Minibinder mutations against the putative HTH-type transcriptional regulator YdfH

The binder covers a mostly helical surface near the N-terminus of YdfH, a protein from Gammaproteobacteria. Leucine, alanine, phenylalanine and methionine form a hydrophobic patch there, bordered by serines and acidic side chains. All structures and binding outcomes here are computed estimates, and none has been measured.

Target sequence: MLKVERPKTLKENALESLRDAITSNLFKPGDRLVERTLCESMGVSRTVVRECIRHLESERLVIGIPNSGFVVASISPEEVKEIYDIRALLECSAVGECCKRATPEVIKELYQIHKGIAASLKNNDVNQGLRLTTQFYELIFATAEKHVSWDLVEQLNSRISRLRGLTLNTLGRKTSGPLDLLLIVKAMEEKDEAKAVDLCAQHLKEACELAMSVDQGVKNEIRAI

Starting binder, 63 residues: GMTEKEIVEAMKELVARYPDNEELKKMFRPFMRRYRRGEATLGGLEFSLIFLKKNVRSLDRAQ

Predicted complex (target, then binder):
């Protein structure tokens, strides 16, 4: 079945670019999103910028602060812990069921996506690495037939991806993260469900510890982006 | 990461490669104004470059 990909609209490109800047930490917590500056930088109307900011606010990447406008959100240690608790429940369940259901073709696709993640991070293309990581889990949840669970993960995905992006500046994480995913796929290929689930749980525990220790850099004052 | 000078040079090269692209010109002028006045952060300048590169690639793929 062929999909014909259409060009993205200017609004779609604007929203994606702003989201990418936040998730890759180019725009840091506390950075102020100034409508005029964004209009000029992206060549879009004020209405488009306002729509983008509202979308980012609904994803909890941006917050409104009285008398300060809209700023890039920080993620509290309590929120980080809760997000990783939810991830552990849903992702470990999906990994276990995916291990039972995966065909050799699914395993091959998971290896291909993993290769793309590792290559993207090696080349410091963080946003592509984050997008491919989302696709990796999407395939796992789809194979597990856990569509309601995926809808819940997808609602959190912007914050999950941002947390992943924040940890990638930790020494060795661009290597250890993809390695963890590779080991999970190998366990699935071996049909070792208990091992696949344990590797997933260990990966998330390590990721949570890193995410809770990361300095989000909220102190800088930035007048314009 | 890129320095401000590297970002500005990359932006100039991008605009020069597509001299008939009016969208690039509309974004280039405010970009240079902010740079010359010292009004933009390094992250803001880099964002402008990344955004324009995405638009150029999207346009090239449509042809």
């Amino acid at each position: 079945m062929l999909k014909v990909e259409r060009p993205k609209t200017l609004k779609e490109n604007a929203l994606e670019s702003l989201r990418d800047a936040i998730t890759s930490n180019l725009f840091k917590p506390g950075d102020r999103l100034v409508e005029r500056t964004l209009c000029e930088s992206m060549g879009v109307s004020r209405t488009v910028v306002r729509e983008c900011i509202r979308h980012l606010e609904s994803e909890r990447l941006v917050i409104g602060i009285p008398n300060s406008g809209f700023v890039v959100a920080s993620i509290s240690p309590e929120e980080v812990k809760e997000i990783y608790d939810i991830r552990a429940l849903l992702e470990c369940s999906a990994v276990g069921e995916c291990c039972k259901r995966a065909t050799p073709e699914v395993i091959k696709e998971l290896y291909q996506i993993h290769k793309g993640i590792a290559a993207s991070l090696k080349n410091n293309d963080v946003n592509q690495g984050l997008r491919l990581t989302t696709q990796f889990y999407e395939l796992i949840f789809a194979t597990a037939e856990k569509h309601v669970s995926w809808d819940l993960v997808e609602q959190l995905n912007s914050r999950i991806s941002r947390l992943r992006g924040l940890t990638l500046n930790t020494l060795g994480r661009k290597t250890s993260g993809p390695l963890d995913l590779l080991l999970i796929v190998k366990a699935m290929e071996e049909k070792d469900e208990a091992k696949a689930v344990d590797l997933c749980a260990q990966h998330l525990k390590e990721a949570c510890e890193l995410a809770m220790s990361v300095d989000q850099g909220v102190k800088n004052e930035i007048r314009a982006i | 990461g890129m320095t401000e000078k590297e970002i500005v040079e990359a932006m100039k090269e991008l605009v020069a490669r597509y001299p008939d692209n009016e969208e690039l010109k509309k974004m280039f002028r405010p970009f240079m104004r902010r740079y010359r006045r010292g009004e933009a952060t390094l992250g803001g300048l880099e964002f402008s470059l990344i955004f324009l590169k995405k638009n150029v690639r999207s346009l090239d793929r449509a042809q």

In the starting model, the binder's third helix lays Phe47 and Phe51 on the patch, while its Lys54 pairs with target Glu16 and Asp20. From the second helix, Arg33 and Arg34 both form salt bridges with target Glu40. Each mutant is built on the best design so far and compared with it.

Against the starting design, Thr41→Phe + Phe47→Tyr + Lys54→Gln loses heavily on predicted affinity. The model cannot place this mutant reliably, so its contacts are unknown. Phe47 normally sits among target Leu18, Ala21, Phe27 and Met42, where burying a tyrosine hydroxyl could be costly, but the other two mutations may also contribute.

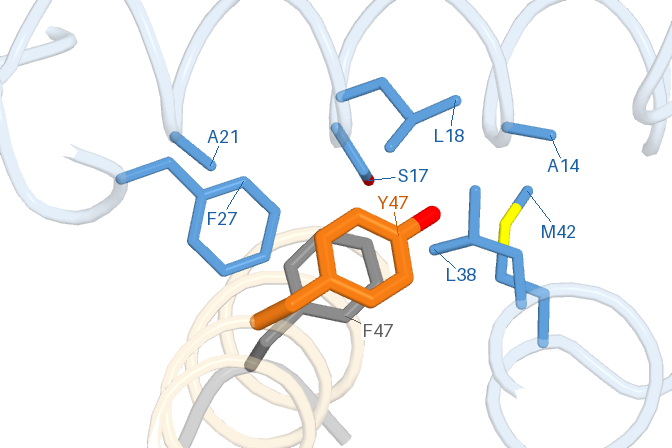
Phe47→Tyr, with the old side chain gray, the new one orange and target residues, including Leu18, Phe27 and Met42, blue. Each close-up shows one of several predicted models, with close polar atoms joined by dashes; the discussion ignores those that don't recur across predictions.

With Met27→Arg, predicted binding gets better. The methionine in helix 2 rests against target Met42 and Gly43, whereas the arginine only grazes the stretch from Glu40 to Gly43. A positive charge may suit this acidic edge, although no salt bridge appears. Arg27 is carried forward.

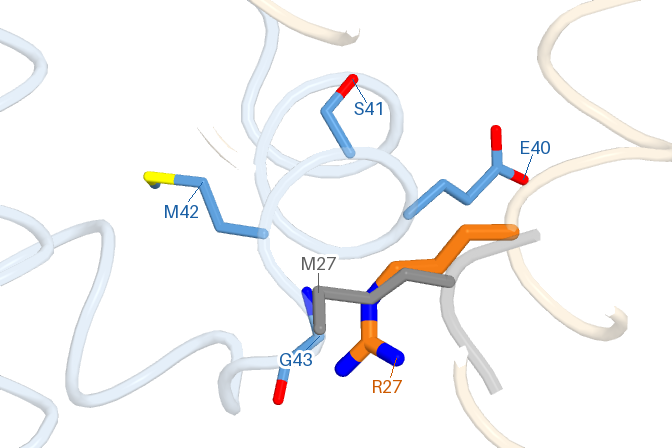
Met27→Arg beside target Glu40, Ser41, Met42 and Gly43.

For Arg61→Ala, modelled binding is essentially unaffected. Neither side chain, near the end of helix 3, keeps a lasting contact with the target. Binder Arg27 gains a hydrogen bond to the backbone of target Gly43 without a clear benefit, and Arg61 stays.

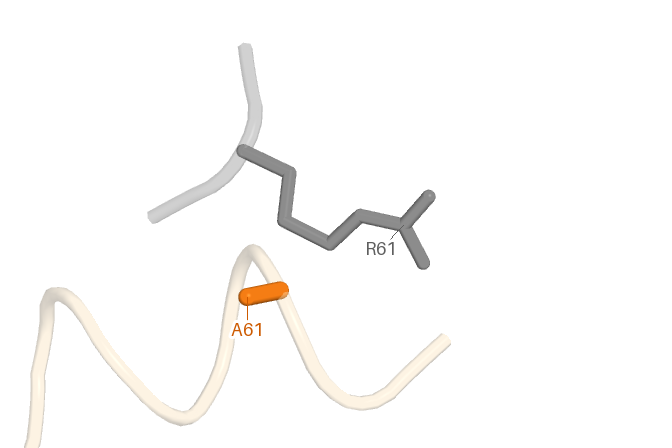
Arg61→Ala, with the old binder overlaid on the new pose and no target residue near enough to draw.

Thr41→Ser + Gly44→Glu + Phe51→Met yields a binder expected to grip about as firmly as the best design so far. Loop residue 41 lets go of target Arg223 and Ala224, while Glu44 reaches target Thr37 and Met51 preserves the packing against target Ser17 and Met42. Gains and losses may cancel, and the mutations are not kept.

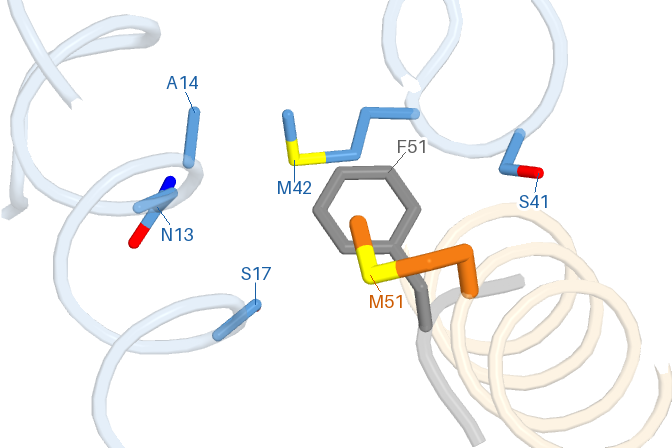
Phe51→Met among target Asn13, Ala14, Ser17, Ser41 and Met42.

Computationally, Arg33→His + Gly38→Gln + Asn55→Ala binds much less favorably. No trustworthy pose emerges. Beforehand, Arg33 pairs with target Glu40, the Gly38 backbone hydrogen-bonds to target Arg223, and Asn55 brushes target Asn13. Losing the charge or the loop glycine's flexibility could matter, but the effects cannot be separated.

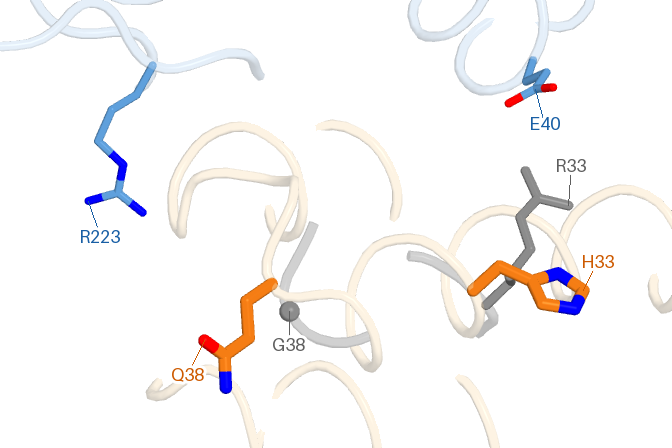
Arg33→His + Gly38→Gln with target Glu40 and Arg223.

Glu9→Arg + Arg27→Ala + Thr41→Ser comes out with a loss in predicted affinity. Position 9 in helix 1 has no stable target contact either way. Ala27 retains only a light touch on target Glu40, and Ser41 loses the threonine's packing on target Arg223 and its backbone hydrogen bond with Ala224. Either loosening could contribute.

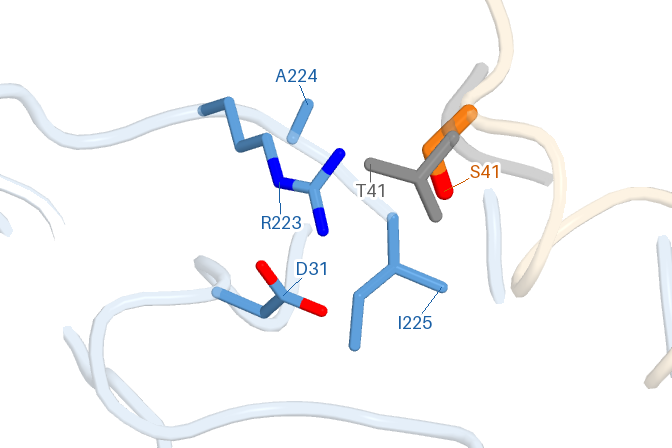
Thr41→Ser near target Asp31, Arg223, Ala224 and Ile225.

Against the best design so far, Glu39→Lys loses badly on computed affinity. This loop glutamate only skims target Arg223 and Ala224, and the lysine makes no lasting contact. Binder Arg33 also loses its salt bridge to target Glu40. Reversing a charge near an arginine may be unfavorable, though such light contacts hardly explain so large a drop.

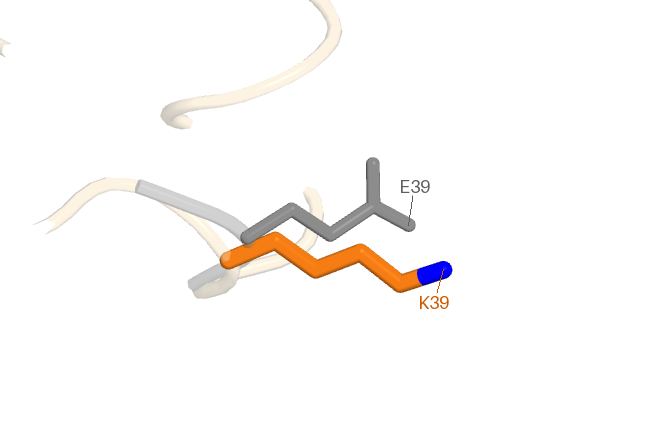
Glu39→Lys, with the old binder overlaid on the new pose and no target residue within drawing range.

When it comes to Gly43→Lys + Gly44→Glu + Lys54→Asn, predicted binding gets better. Two glycines early in helix 3, previously just grazing the target, acquire side chains: Lys43 lies across target Leu26 and Phe27 and pairs with Asp31, while Glu44 meets target Thr37. Lysine suits such a spot because its hydrocarbon stem can cover nonpolar surface while its tip reaches an acid. Asn54 trades a salt bridge with target Glu16 for packing against it and hydrogen bonds to Ser17 and Asp20.

The pose shifts, bringing binder Phe47 onto target Leu38 and separating binder Arg33 from target Glu40. No single mutation can take the credit, and all three are carried forward alongside Arg27.

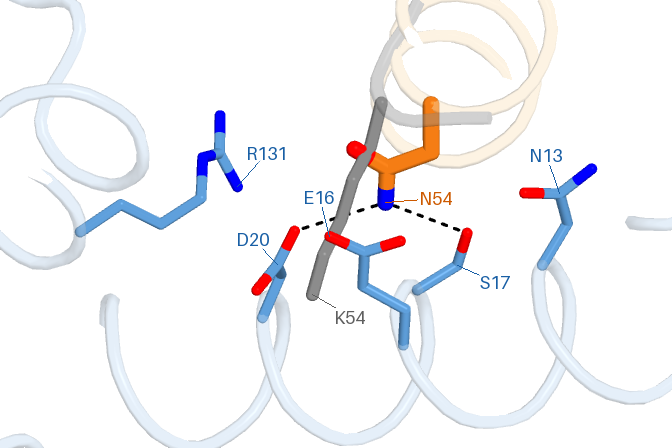
Lys54→Asn near target Glu16, Ser17 and Asp20, with the old binder overlaid on the new pose.

With Glu46→Trp + Ile50→Thr + Ser58→Leu, modelled binding suffers greatly. Trp46 touches target Leu26 as the glutamate does, but Thr50 gives up the isoleucine's packing on target Ser17 and Ala21. Leu58 cannot reproduce the serine's hydrogen bond to the backbone of target Lys8. The binder moves, plausibly because helix 3 loses these supports.

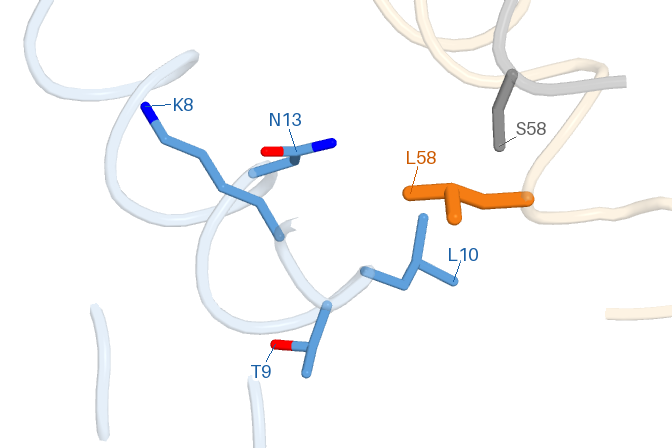
Ser58→Leu near target Lys8, Thr9, Leu10 and Asn13, with the old binder overlaid on the new pose.

Arg27→Glu + Lys43→Ala + Glu46→Met yields a binder predicted to grip far less firmly. Ala43 still touches target Leu26 and Phe27 but cannot pair with Asp31, and Met46 stays on target Leu26. Glu27 brings a negative charge near target Glu40, and the pose shifts. A poorer charge match with the acidic border is a reasonable inference.

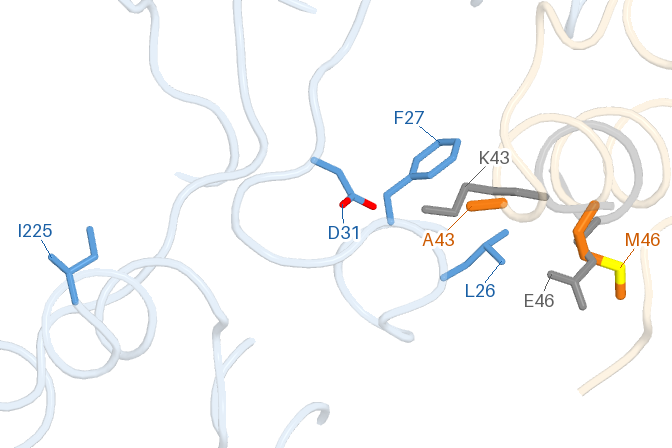
Lys43→Ala + Glu46→Met with target Leu26, Phe27 and Asp31.

In the calculations, Ser58→Val binds less favorably than the best design so far. Valine packs against target Leu10 but has no hydroxyl to bond with the Lys8 backbone. As the binder repositions, its Ile50 leaves target Ser17 and Ala21. This single mutation suggests that the small polar serine helps seat the end of helix 3.

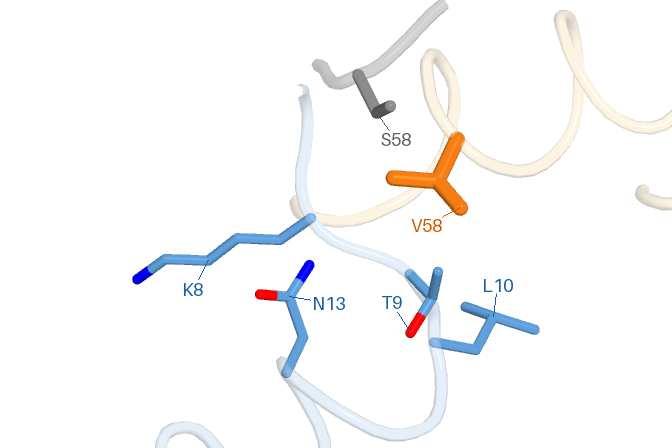
Ser58→Val near target Lys8 and Leu10, with the old binder overlaid on the new pose.

Arg34→Asp + Arg61→Trp + Ala62→Arg shows a large loss in predicted affinity. Asp34 finds a salt bridge with target Arg36, but faces target Glu40 with a like charge where arginine offers an opposite one. In the altered pose, Trp61 only brushes target Leu10, and Arg62 loses the alanine's contact with target Pro7. The new salt bridge apparently fails to compensate.

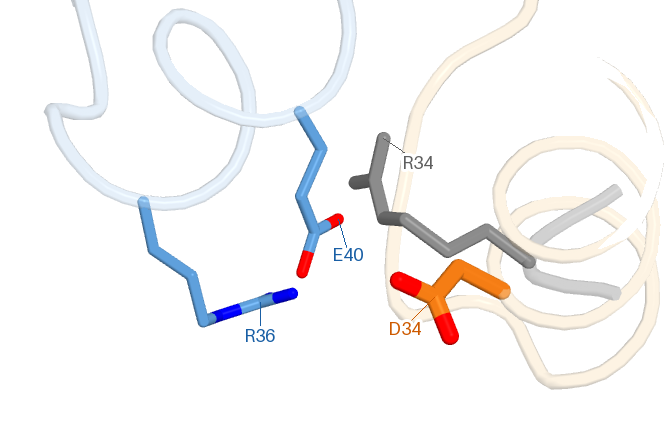
Arg34→Asp with target Arg36 and Glu40, the old binder overlaid on the new pose.

Against the best design so far, Glu46→Arg roughly ties on predicted affinity. Both side chains lean on target Leu26, suggesting that this contact depends on their hydrocarbon portions and cares little about charge. Glu46 stays.

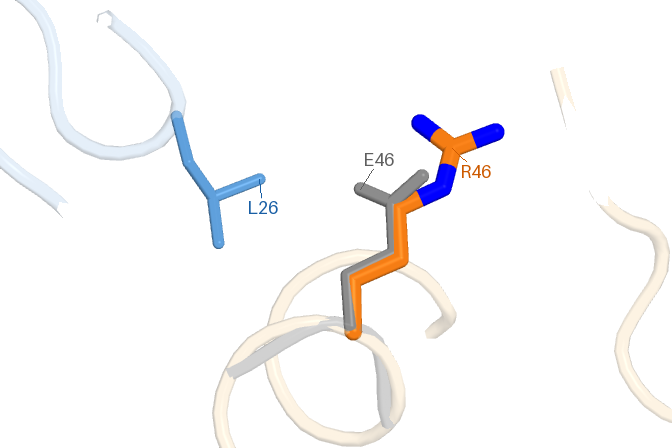
Glu46→Arg beside target Leu26.

With Glu46→Asp + Phe47→Leu + Arg57→Asp, computed binding gets much worse. The shorter Asp46 no longer reaches target Leu26, and Leu47 keeps only target Ser17 from the phenylalanine's broad footprint. Position 57 exchanges a salt bridge with target Glu16 for contacts with Arg36 and Thr37 as the pose changes. Poor filling of the hydrophobic patch is probably part of the cost.

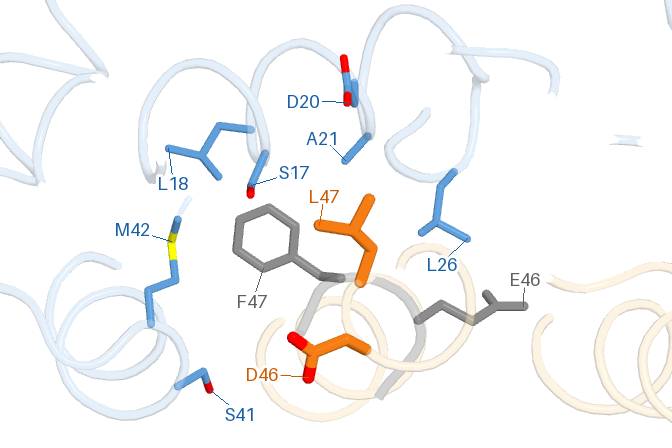
Phe47→Leu + Glu46→Asp with target residues including Ser17, Ala21, Leu26 and Met42.

As for Arg34→Gln, predicted binding suffers severely. Arginine both lies against target Glu40 and forms a salt bridge with it, while neutral glutamine scarcely reaches it. The binder shifts, pulling its Lys43 off target Leu26 and its Ile50 off target Ser17 and Ala21. With nothing else mutated, this points to Arg34 as an anchor for the wider interface.

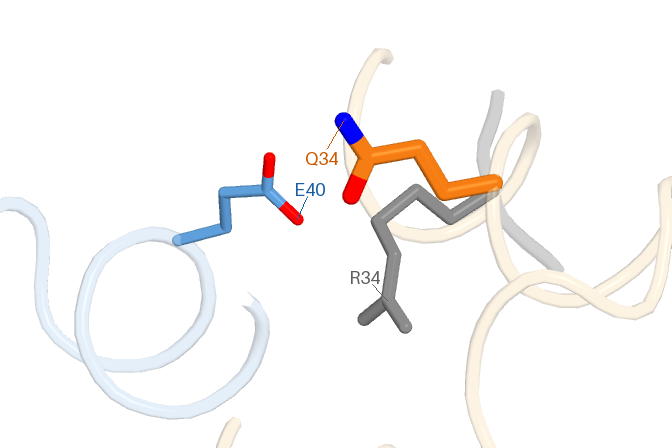
Arg34→Gln beside target Glu40, with the old binder overlaid on the new pose.

Arg34→Lys + Phe47→Leu + Ser48→Glu gives a binder expected to hold the target less firmly. Lys34 keeps the positive charge yet loses the salt bridge to target Glu40, hinting that arginine's reach and shape matter. Leu47 packs only against target Met42, and Glu48 loses the serine's hydrogen bond to the backbone of target Ser41. Any of these could contribute.

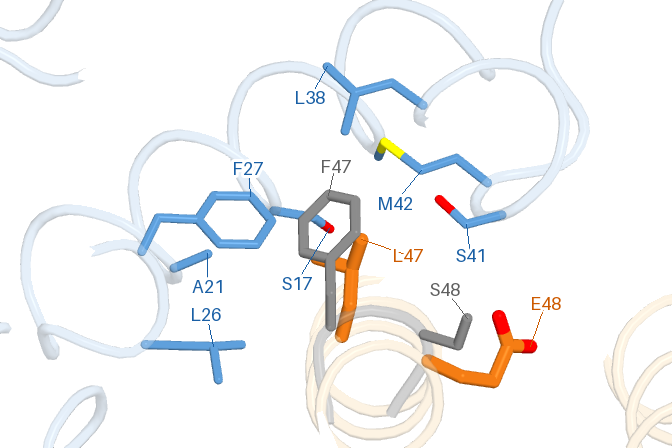
Phe47→Leu + Ser48→Glu with target residues including Phe27, Leu38, Ser41 and Met42.

Computationally, Glu44→Tyr + Ser48→Met + Phe51→Thr binds less favorably. Tyr44 and Met48 both settle against target Ser41, replacing the contact with target Thr37 and the backbone hydrogen bond, respectively. Phe51 covers target Asn13, Ala14, Ser17 and Met42, whereas the small threonine makes only glancing contacts, which likely leaves that surface poorly filled.

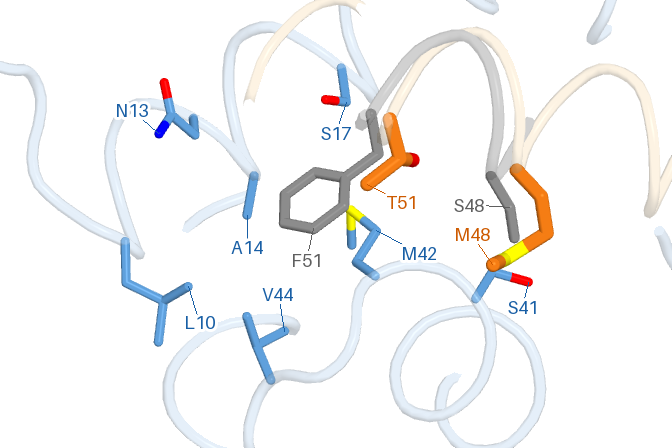
Phe51→Thr + Ser48→Met with target residues including Asn13, Ser17, Ser41 and Met42.

Pro30→Arg brings a gain in predicted affinity. The proline has no lasting target contact in the best design so far, and the arginine only brushes target Gly43, while nearby binder Arg27 gains a hydrogen bond to the backbone of target Met42. Direct contact explains little. Removing a proline may regularize helix 2, or the added charge may suit the acidic border. Arg30 is kept.

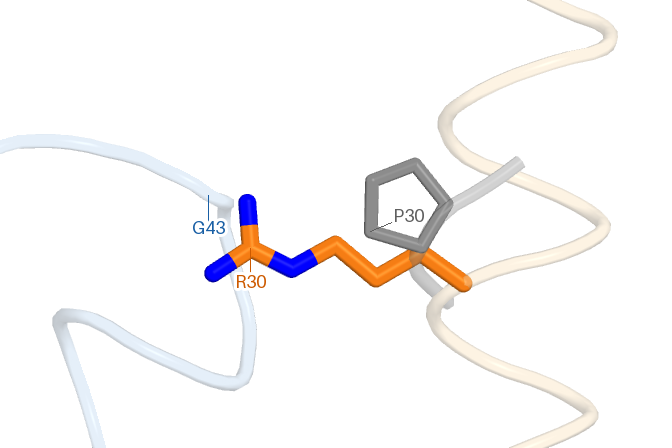
Pro30→Arg beside target Gly43.

The best design overall carries Met27→Arg + Pro30→Arg + Gly43→Lys + Gly44→Glu + Lys54→Asn. It is predicted to bind far better than the start, and its interface is modelled with confidence.

Final sequence: GMTEKEIVEAMKELVARYPDNEELKKRFRRFMRRYRRGEATLKELEFSLIFLKNNVRSLDRAQ

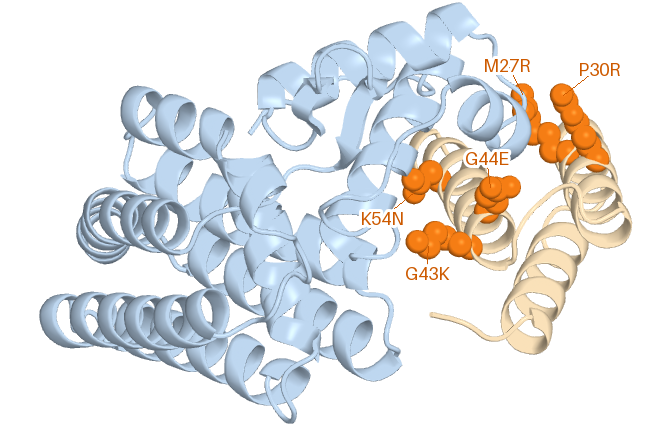
The final complex, with the target pale blue, the binder pale orange and side chains that differ from the start as orange spheres.

For this target, the predictions favor a hydrophobic center on binder helix 3: Phe47 against target Leu18, Ala21, Phe27, Leu38 and Met42, supported by Ile50 and Phe51. Mutants with leucine or tyrosine at 47, or threonine at 50 or 51, all fare worse, though each carries other mutations. Methionine at 51 appears tolerable in one combination, and position 46 accepts either glutamate or arginine.

Around that center, the models favor compact hydrogen-bonding side chains: Ser48 for the backbone of target Ser41, Asn54 for target Ser17 and Asp20, Asn55 for target Asn13, and Ser58 beside target Lys8. Of these, only Ser58 is tested alone.

Along the acidic border, they favor long, positive side chains, most clearly Arg34 for target Glu40, along with Lys43 for target Asp31 and Arg27 and Arg30 near target Gly43. The predictions argue against replacing binder Arg34, shrinking the central hydrophobic residues to leucine or threonine, making position 58 hydrophobic, leaving proline at 30, or adding positive charge indiscriminately, since lysine at loop position 39 is strongly disfavored.